# Shaping a nanobody against a cyanobacterial kinase

The surface covered by this nanobody combined a stretch of strands, bearing nonpolar and aromatic side chains, with neighbouring loops containing leucine, serines and arginines. It belonged to a serine/threonine kinase protein from Cyanophyceae, and the target sequence may represent just one of its domains.

Target: MITLSLMNPAQGTSIRDWSFTEETVIRIGRAPDNEVVLLSSVVSRHHVELRRERAHWEIFSLGANGTFIDGEQVTDQAKLMDGATIRLAASGPIIQVKIDHP

Starting nanobody: QVQLVESGGGLVQAGDSLRLSCAASGRISSDQLFGWFRQALGKEREFVAVILWGAGDTYYTDSVKGRFTISRDNAKNTVYLQMNSLKPEDTAVYYCARSGGGIYYTGENENLYAYWGQGTQVTVSS

Here is the predicted structure of the unmutated complex.
């Protein structure tokens, strides 16, 4: 199970959570066909793709304004660790990642 | 001073169409969200649709997808809700809402909206 939490950066609290148990691909972006829809002008219509590998998740950065994990920009793809913080664009939404292994 | 004025509600029959308008005062930022919410008698107010003012991207609650279309006219500072194939279950007071200055990127939570219209009644008879 993977849980994605949209964070309030001023308070450090979650605004909204999405939990996925069976999905192997999770898309994040401004377009309505994403699994996680974030309505922000700095977020691309299809900005981030998370793909489940056998033992871990990978993150693919697709957005024009870039994607940042724990403050470092992802150039193409990276391994996504439990507890990672994803930011879409340098000034955009913050997603906290929780990966639970059954 | 921000104001929202709704219009276009009324009594219609099932299968009919109706267009709601929401005129907004003041300057509108490209990052602002405009939402439509509705409240049926005896129920909690629920999310219907949202539009991102600048980019025009939209999101809908499942029960209205394919029937309702939210849109905006930048020149008129106006948001619309085109409601087609209306059902008795769509009967409610419809509210227009405008986001405040927060950094919330989901349009479904009504607590993210700082400004609300007075509501306009839509009644769909069978």
């Amino acid at each position: 199970m993977i849980t994605l939490s949209l964070m309030n950066p001023a308070q450090g609290t979650s605004i909204r959570d999405w939990s996925f148990t069976e999905e192997t691909v999770i898309r994040i972006g401004r377009a309505p066909d994403n699994e996680v829809v974030l309505l922000s002008s700095v977020v691309s219509r299809h900005h981030v793709e998370l793909r489940r590998e056998r033992a871990h998740w990978e993150i693919f950065s697709l957005g024009a304004n870039g994607t940042f994990i724990d403050g470092e920009q992802v150039t193409d793809q990276a391994k996504l660790m439990d507890g990672a913080t994803i930011r879409l664009a340098a000034s955009g939404p913050i997603i906290q990642v929780k990966i639970d292994h059954p | 001073q921000v104001q929202l004025v709704e219009s276009g509600g009324g009594l219609v029959q099932a299968g009919d169409s109706l267009r709601l308008s929401c005129a907004a005062s003041g300057r509108i930022s490209s990052d602002q969200l405009f939402g439509w919410f509705r409240q049926a008698l005896g129920k909690e107010r629920e999310f219907v649709a949202v539009i991102l003012w600048g980019a025009g991207d939209t999101y809908y609650t499942d029960s209205v997808k394919g029937r309702f279309t939210i849109s905006r006219d930048n020149a008129k500072n106006t948001v619309y809700l085109q409601m087609n194939s209306l059902k008795p279950e769509d009967t409610a007071v419809y509210y227009c809402a405008r986001s405040g200055g927060g950094i919330y990127y989901t349009g479904e939570n009504e607590n993210l909206y700082a400004y609300w219209g007075q509501g306009t009644q839509v009644t769909v008879s069978s």

Residues are numbered sequentially along each chain, without an antibody numbering scheme. All structures and effects on binding described here came from computation, not laboratory measurement.

At the start, the binder's three variable loops all reached the target. CDR1 met target L39 and S41, CDR2 lay against L39, S40, R30 and R45, and CDR3 extended over the strands. Each round was compared with the baseline, the best design up to that point.

## Round 1: Y105→K

Y105→K in CDR3 made the nanobody a far poorer predicted binder. The tyrosine had rested against target L6, L38, S40 and P93, while its backbone hydrogen-bonded to that of L39. With lysine, no reliable bound arrangement emerged. A positive charge was probably costly in this largely nonpolar patch.

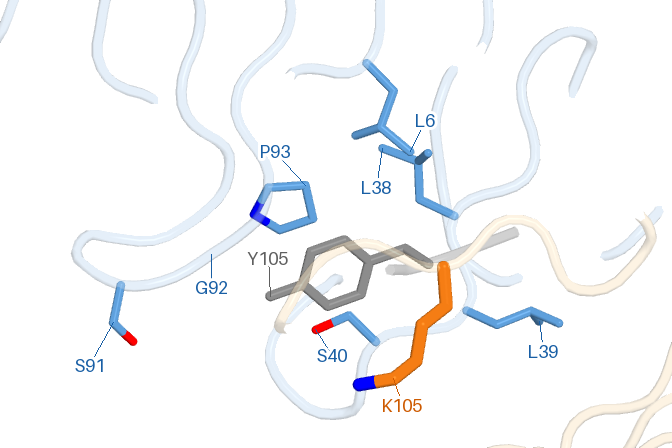
Binder Y105→K near target L6, L38, L39 and P93, with the old side chain gray, the new one orange and target residues blue. In every panel, a dashed line is a polar contact in that particular model; a bond that most other predictions lack is treated as absent in the text.

## Round 2: D31→G and L33→M

Together, D31→G and L33→M in CDR1 gave a much poorer predicted binder. D31 had hydrogen-bonded to target S41, and L33 had leaned on target L39. The variant could not be placed with confidence. Glycine removed a hydrogen-bonding side chain and methionine replaced a branched one with a flexible one, but their effects could not be separated.

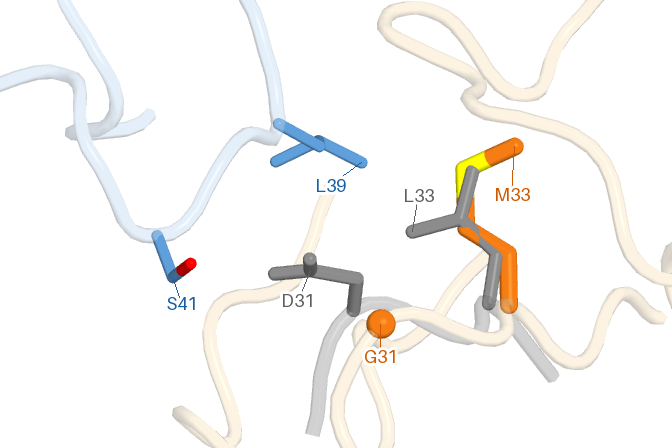
Binder D31→G and L33→M beside target L39 and S41.

## Round 3: L52→K

With L52→K in CDR2, the design was a far poorer predicted binder. Leucine had lain against target L39 and S40, whereas lysine left the binding geometry uncertain. It likely disrupted a close nonpolar fit, and it also brought positive charge near target R30.

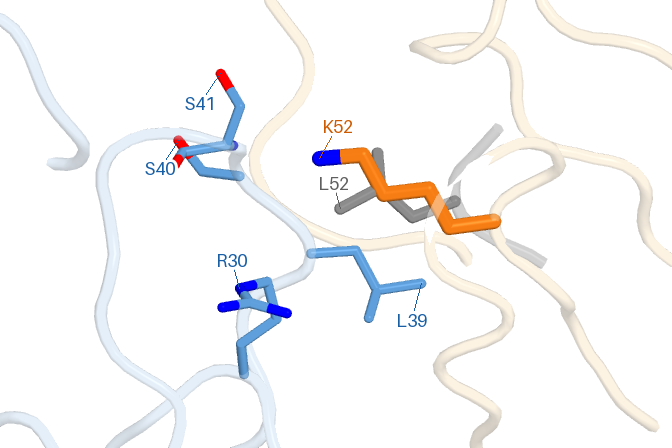
Binder L52→K with target R30, L39, S40 and S41.

## Round 4: A55→E and T106→V

A55→E in CDR2 and T106→V in CDR3 produced a better predicted binder, which became the baseline. Alanine had only rested against target R30; glutamate added a salt bridge to it and reached S41. Valine kept threonine's contact with target W18 and added L6, although binder Y104 lost its packing against target I15.

Both changes made chemical sense, placing an acid beside an arginine and a methyl in place of a hydroxyl on a nonpolar surface. Neither could be credited alone.

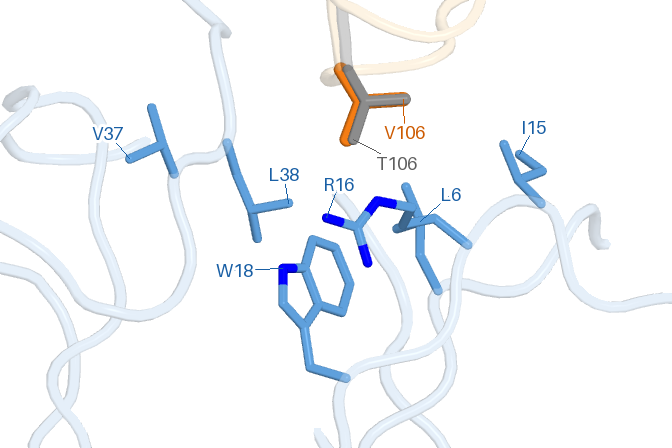
Binder T106→V with target L6, I15, W18 and L38.

## Round 5: D57→Y and Y104→N

A much poorer predicted binder resulted from D57→Y in CDR2 and Y104→N in CDR3. D57 had formed salt bridges with target R30 and R45, while Y104 only grazed target L6 and I15. No dependable complex was found. The lost charge pairing was the likelier cause, though the paired changes left that open.

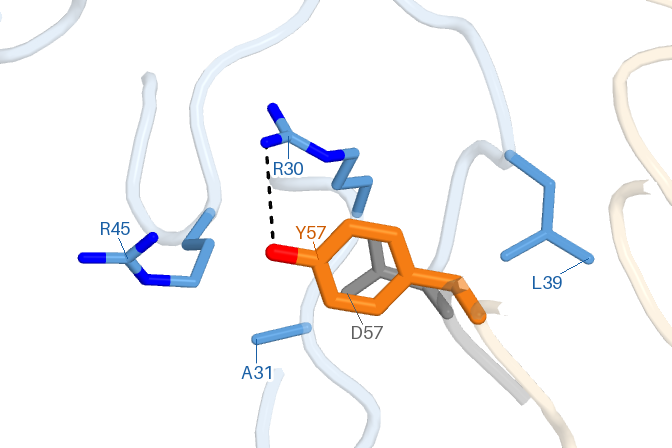
Binder D57→Y near target R30, L39 and R45.

## Round 6: S30→N and E55→D

S30→N in CDR1, combined with E55→D, yielded a poorer predicted binder. Binder S30 had brushed target S41, and asparagine made no consistent contact. Aspartate at 55 retained the salt bridge to target R30 but no longer reached S41. Glutamate's extra methylene may have mattered, although either change could have been responsible.

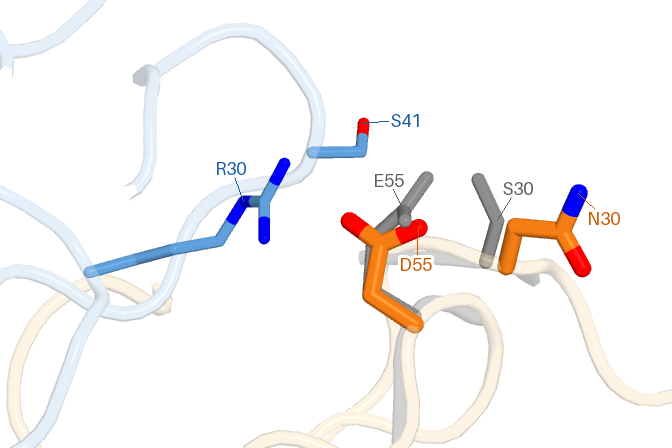
Binder E55→D and S30→N beside target R30 and S41.

## Round 7: L52→V

L52→V left the design a far poorer predicted binder. In place of leucine's contacts with target L39 and S40, there was no trustworthy bound structure. Valine is also nonpolar, but it is shorter and branches closer to the backbone, suggesting that this site needed the right reach and shape as well.

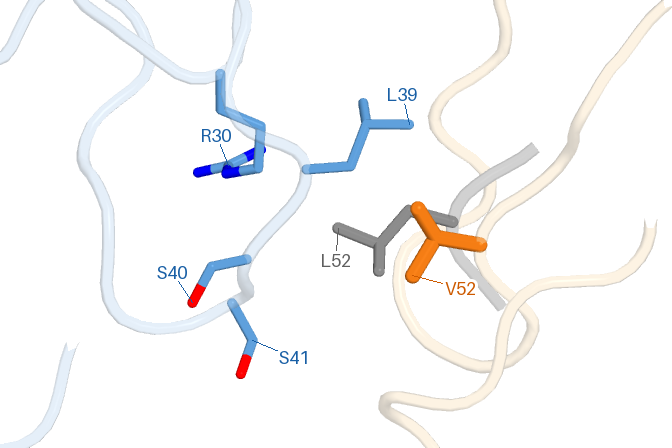
Binder L52→V next to target L39 and S40.

## Round 8: D57→H

The D57→H variant was a much poorer predicted binder, with no convincing placement on the target. Histidine, bulkier and usually neutral, could not replace aspartate's salt bridges to target R30 and R45. This single change supported the inference from round 5 that the arginine pair favored a negative partner.

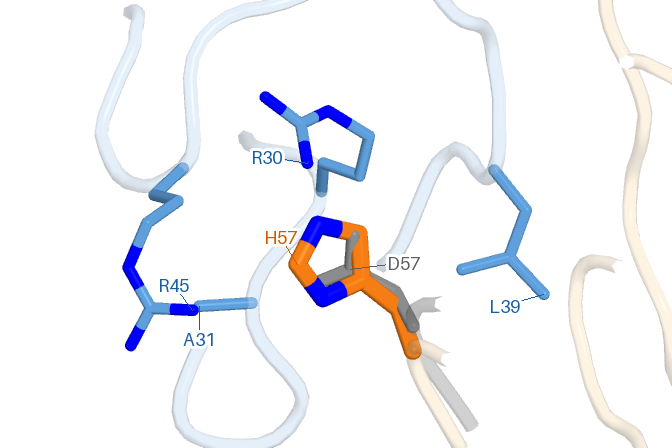
Binder D57→H with target R30 and R45.

## Round 9: Y105→W

Y105→W gave a comparable predicted binder, and the baseline kept tyrosine. Tryptophan preserved the contacts with target L6, L38, S40 and P93 and the backbone hydrogen bond to L39, while adding packing against L39 and G92. The patch apparently had room for a larger ring, but the added contact brought no clear gain.

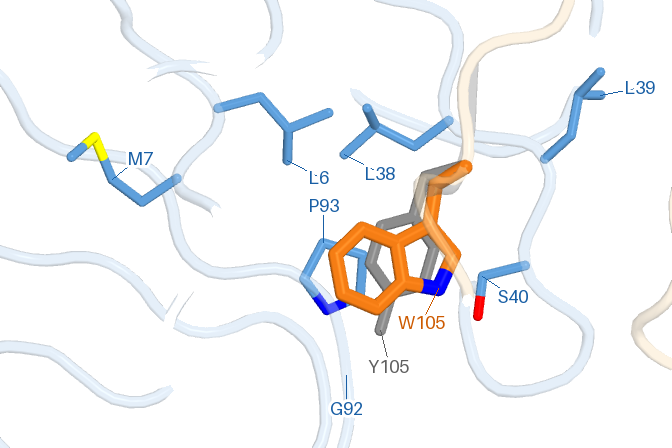
Binder Y105→W among target L6, L38, L39, S40, G92 and P93.

## Round 10: L33→Y

After L33→Y, the nanobody was a far poorer predicted binder. Leucine had sat against target L39, and with tyrosine the complex could not be modelled confidently. Since the methionine variant in round 2 had also fared badly, this space may have been closely matched to leucine's shape.

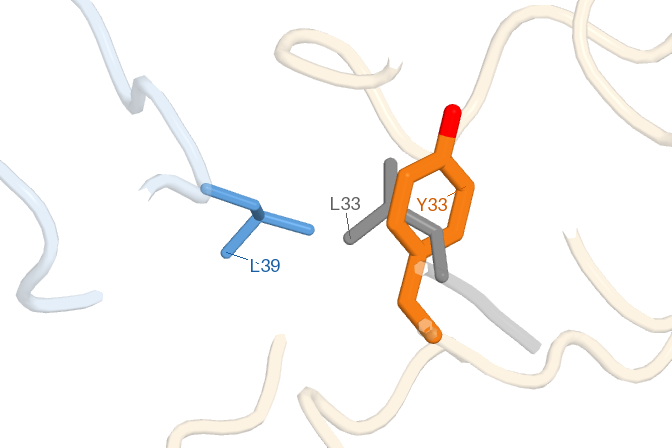
Binder L33→Y beside target L39.

## Round 11: N109→L

N109→L in CDR3 made a better predicted binder and was carried forward. Asparagine had scarcely reached target I15, whereas leucine settled against both I15 and R16. A nonpolar side chain plausibly suited the isoleucine and the hydrocarbon stem of the arginine better than an amide did.

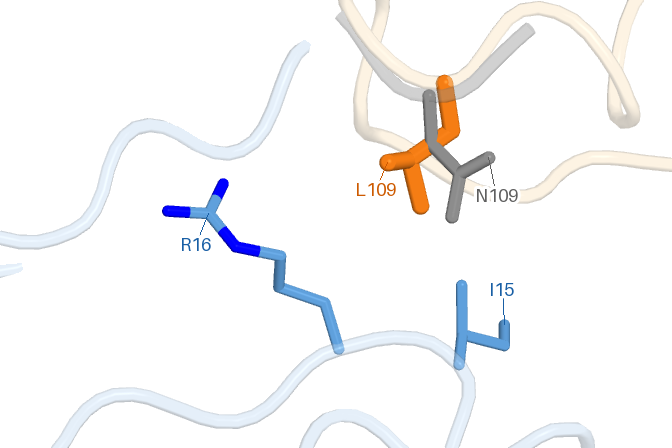
Binder N109→L with target I15 and R16.

## Round 12: L112→Y

Changing CDR3 by L112→Y gave a poorer predicted binder. Leucine had made only glancing contact with target I15, and tyrosine pressed more fully against it. The contacts therefore did not explain the decline.

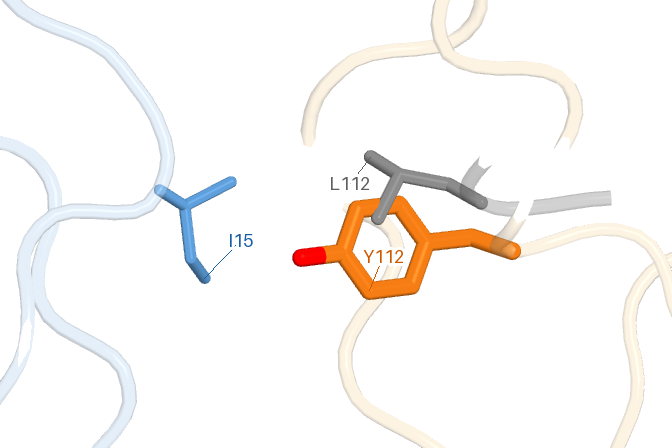
Binder L112→Y next to target I15.

## Round 13: D31→T and L112→W

The pair D31→T and L112→W yielded a poorer predicted binder. In the baseline, D31 hydrogen-bonded to both the side chain and backbone of target S41; threonine merely grazed that residue. Tryptophan at 112 increased contact with target I15, as tyrosine had. The lost hydrogen bonds, the larger ring or both may have been costly.

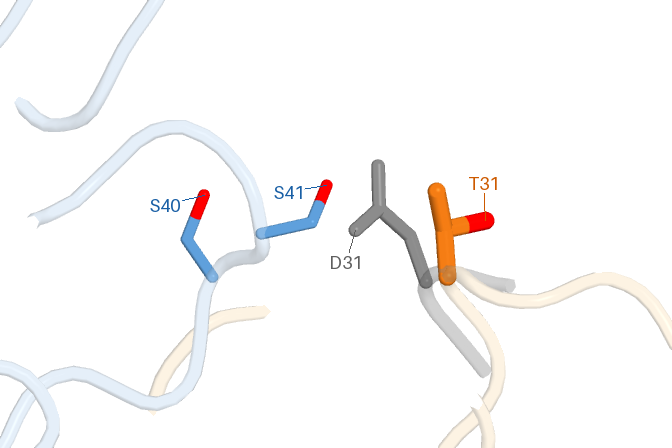
Binder D31→T near target S40 and S41.

## Round 14: L52→N and Y104→W

With L52→N and Y104→W, the design was a much poorer predicted binder. Asparagine traded leucine's packing against target L39 and S40 for a hydrogen bond to the L39 backbone. Position 104 exchanged faint contacts with target L6, N8 and I15 for a faint one with L39. Given the earlier results at 52, the lost leucine fit was the main suspect.

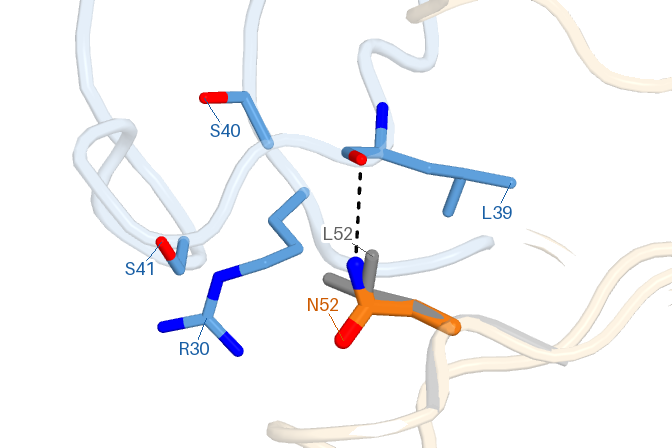
Binder L52→N with target R30, L39, S40 and S41.

## Round 15: Y104→L and Y105→S

Y104→L together with Y105→S produced a poorer predicted binder. Leucine at 104 left target L6, N8 and I15 and only skimmed L39. Serine at 105 held on to target L38 and the backbone bond to L39, but lost L6, S40 and P93. Binder D31 also lost its bond to the S41 backbone. Reduced packing probably contributed, though neither change was isolated.

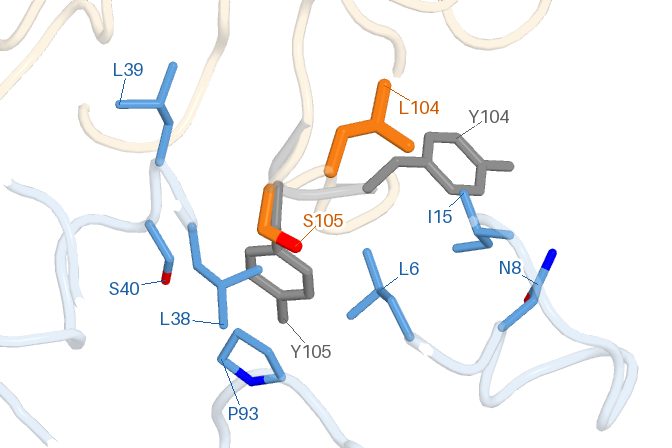
Binder Y104→L and Y105→S near target L6, I15, L38, L39 and P93.

## Round 16: L52→F and Y105→R

A far poorer predicted binder came from L52→F and Y105→R. The original residues had flanked target L39 and S40, and the variant had no credible bound arrangement. Phenylalanine may have crowded the leucine site, while arginine brought positive charge to the patch where lysine had fared badly. Either could have sufficed.

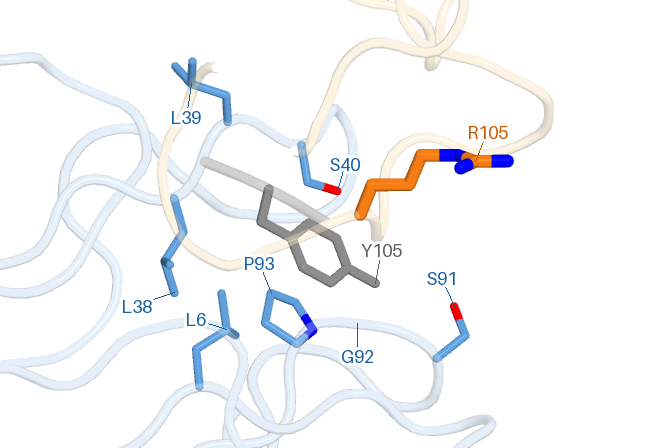
Binder Y105→R, with the variant overlaid on the earlier design's pose, near target L6, L38, L39 and P93.

## Round 17: T58→S

T58→S in CDR2 made the nanobody a far better predicted binder and set a new baseline. Both threonine and serine only brushed target P32, so the direct contacts did not account for the gain. Next door, however, binder Y59 began to pack against target L39. Removing a methyl group may have let this segment settle differently and bring the ring into contact.

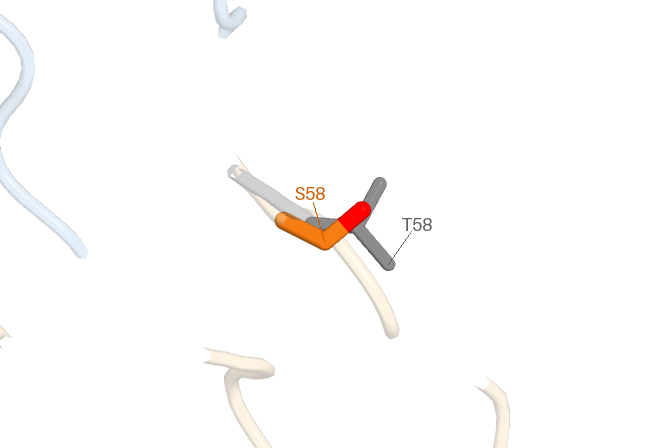
Binder T58→S, with no target residue near enough to be drawn.

## Round 18: L112→Y

On the updated baseline, L112→Y gave a poorer predicted binder. Leucine now packed against target I15, and tyrosine did the same, so the contacts again offered no explanation. With rounds 12 and 13, this suggested that a large ring was unwelcome here.

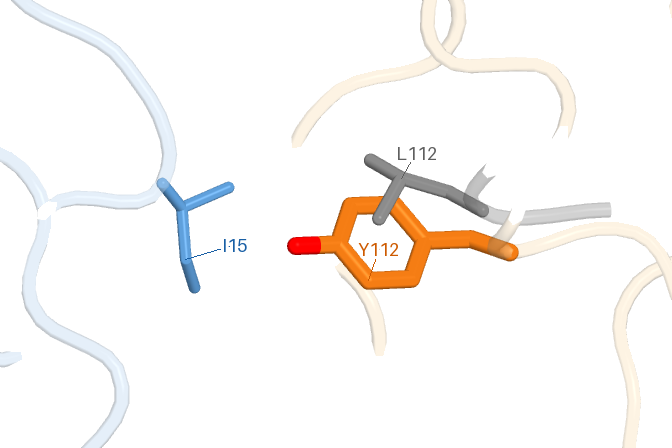
Binder L112→Y beside target I15.

## Round 19: Y105→G

The Y105→G variant was a poorer predicted binder. Glycine lost the packing against target L6, L38, S40 and P93 but kept the backbone hydrogen bond to L39, and binder Y104 moved against target N8 and I15. Since glycine cost less than lysine had, adding positive charge was probably more damaging than simply removing the ring.

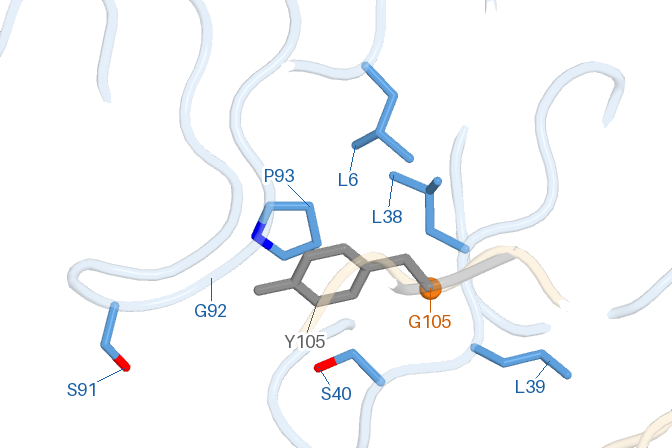
Binder Y105→G with target L6, L38, L39, S40 and P93.

## The resulting design

The best design was that of round 17, carrying A55→E, T58→S, T106→V and N109→L. It was a far better predicted binder than the starting nanobody, with a confidently modelled interface.

Final nanobody: QVQLVESGGGLVQAGDSLRLSCAASGRISSDQLFGWFRQALGKEREFVAVILWGEGDSYYTDSVKGRFTISRDNAKNTVYLQMNSLKPEDTAVYYCARSGGGIYYVGELENLYAYWGQGTQVTVSS

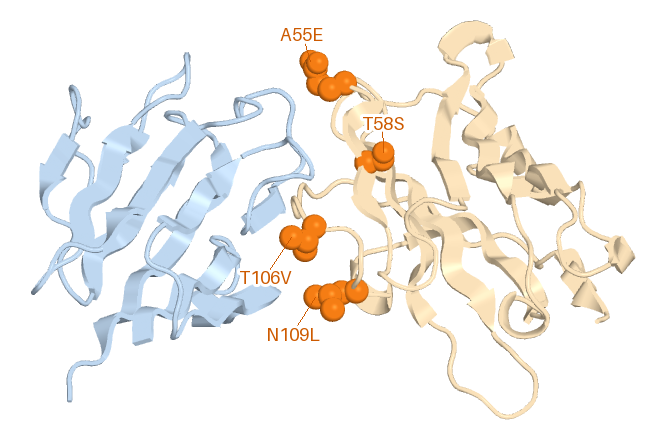
The final complex, with the target pale blue, the binder pale orange and side chains that differ from the start as orange spheres.

## What the target favored

The predictions favored a close nonpolar fit around target L39, supplied by binder L33, V50, L52 and Y59. Leucine was preferred at 33 and 52 over every alternative tried, and serine at 58 apparently helped Y59 join in. Beside this cluster, they favored acidic side chains: binder D57 for target R30 and R45, E55 for R30, and D31 for hydrogen bonds to S41. Binder E108 also paired with target R16, but was never varied.

In CDR3, the predictions favored tyrosine or tryptophan at 105, covering target L6, L38 and P93 while the backbone bonded to L39. Aliphatic side chains suited the nearby strands, with binder V106 on target L6 and W18, and L109 and L112 on target I15. The changes to avoid, by these predictions, were positive charge at 52 or 105, loss of the acid at 57, very small residues at 105, and large rings at 33 or 112.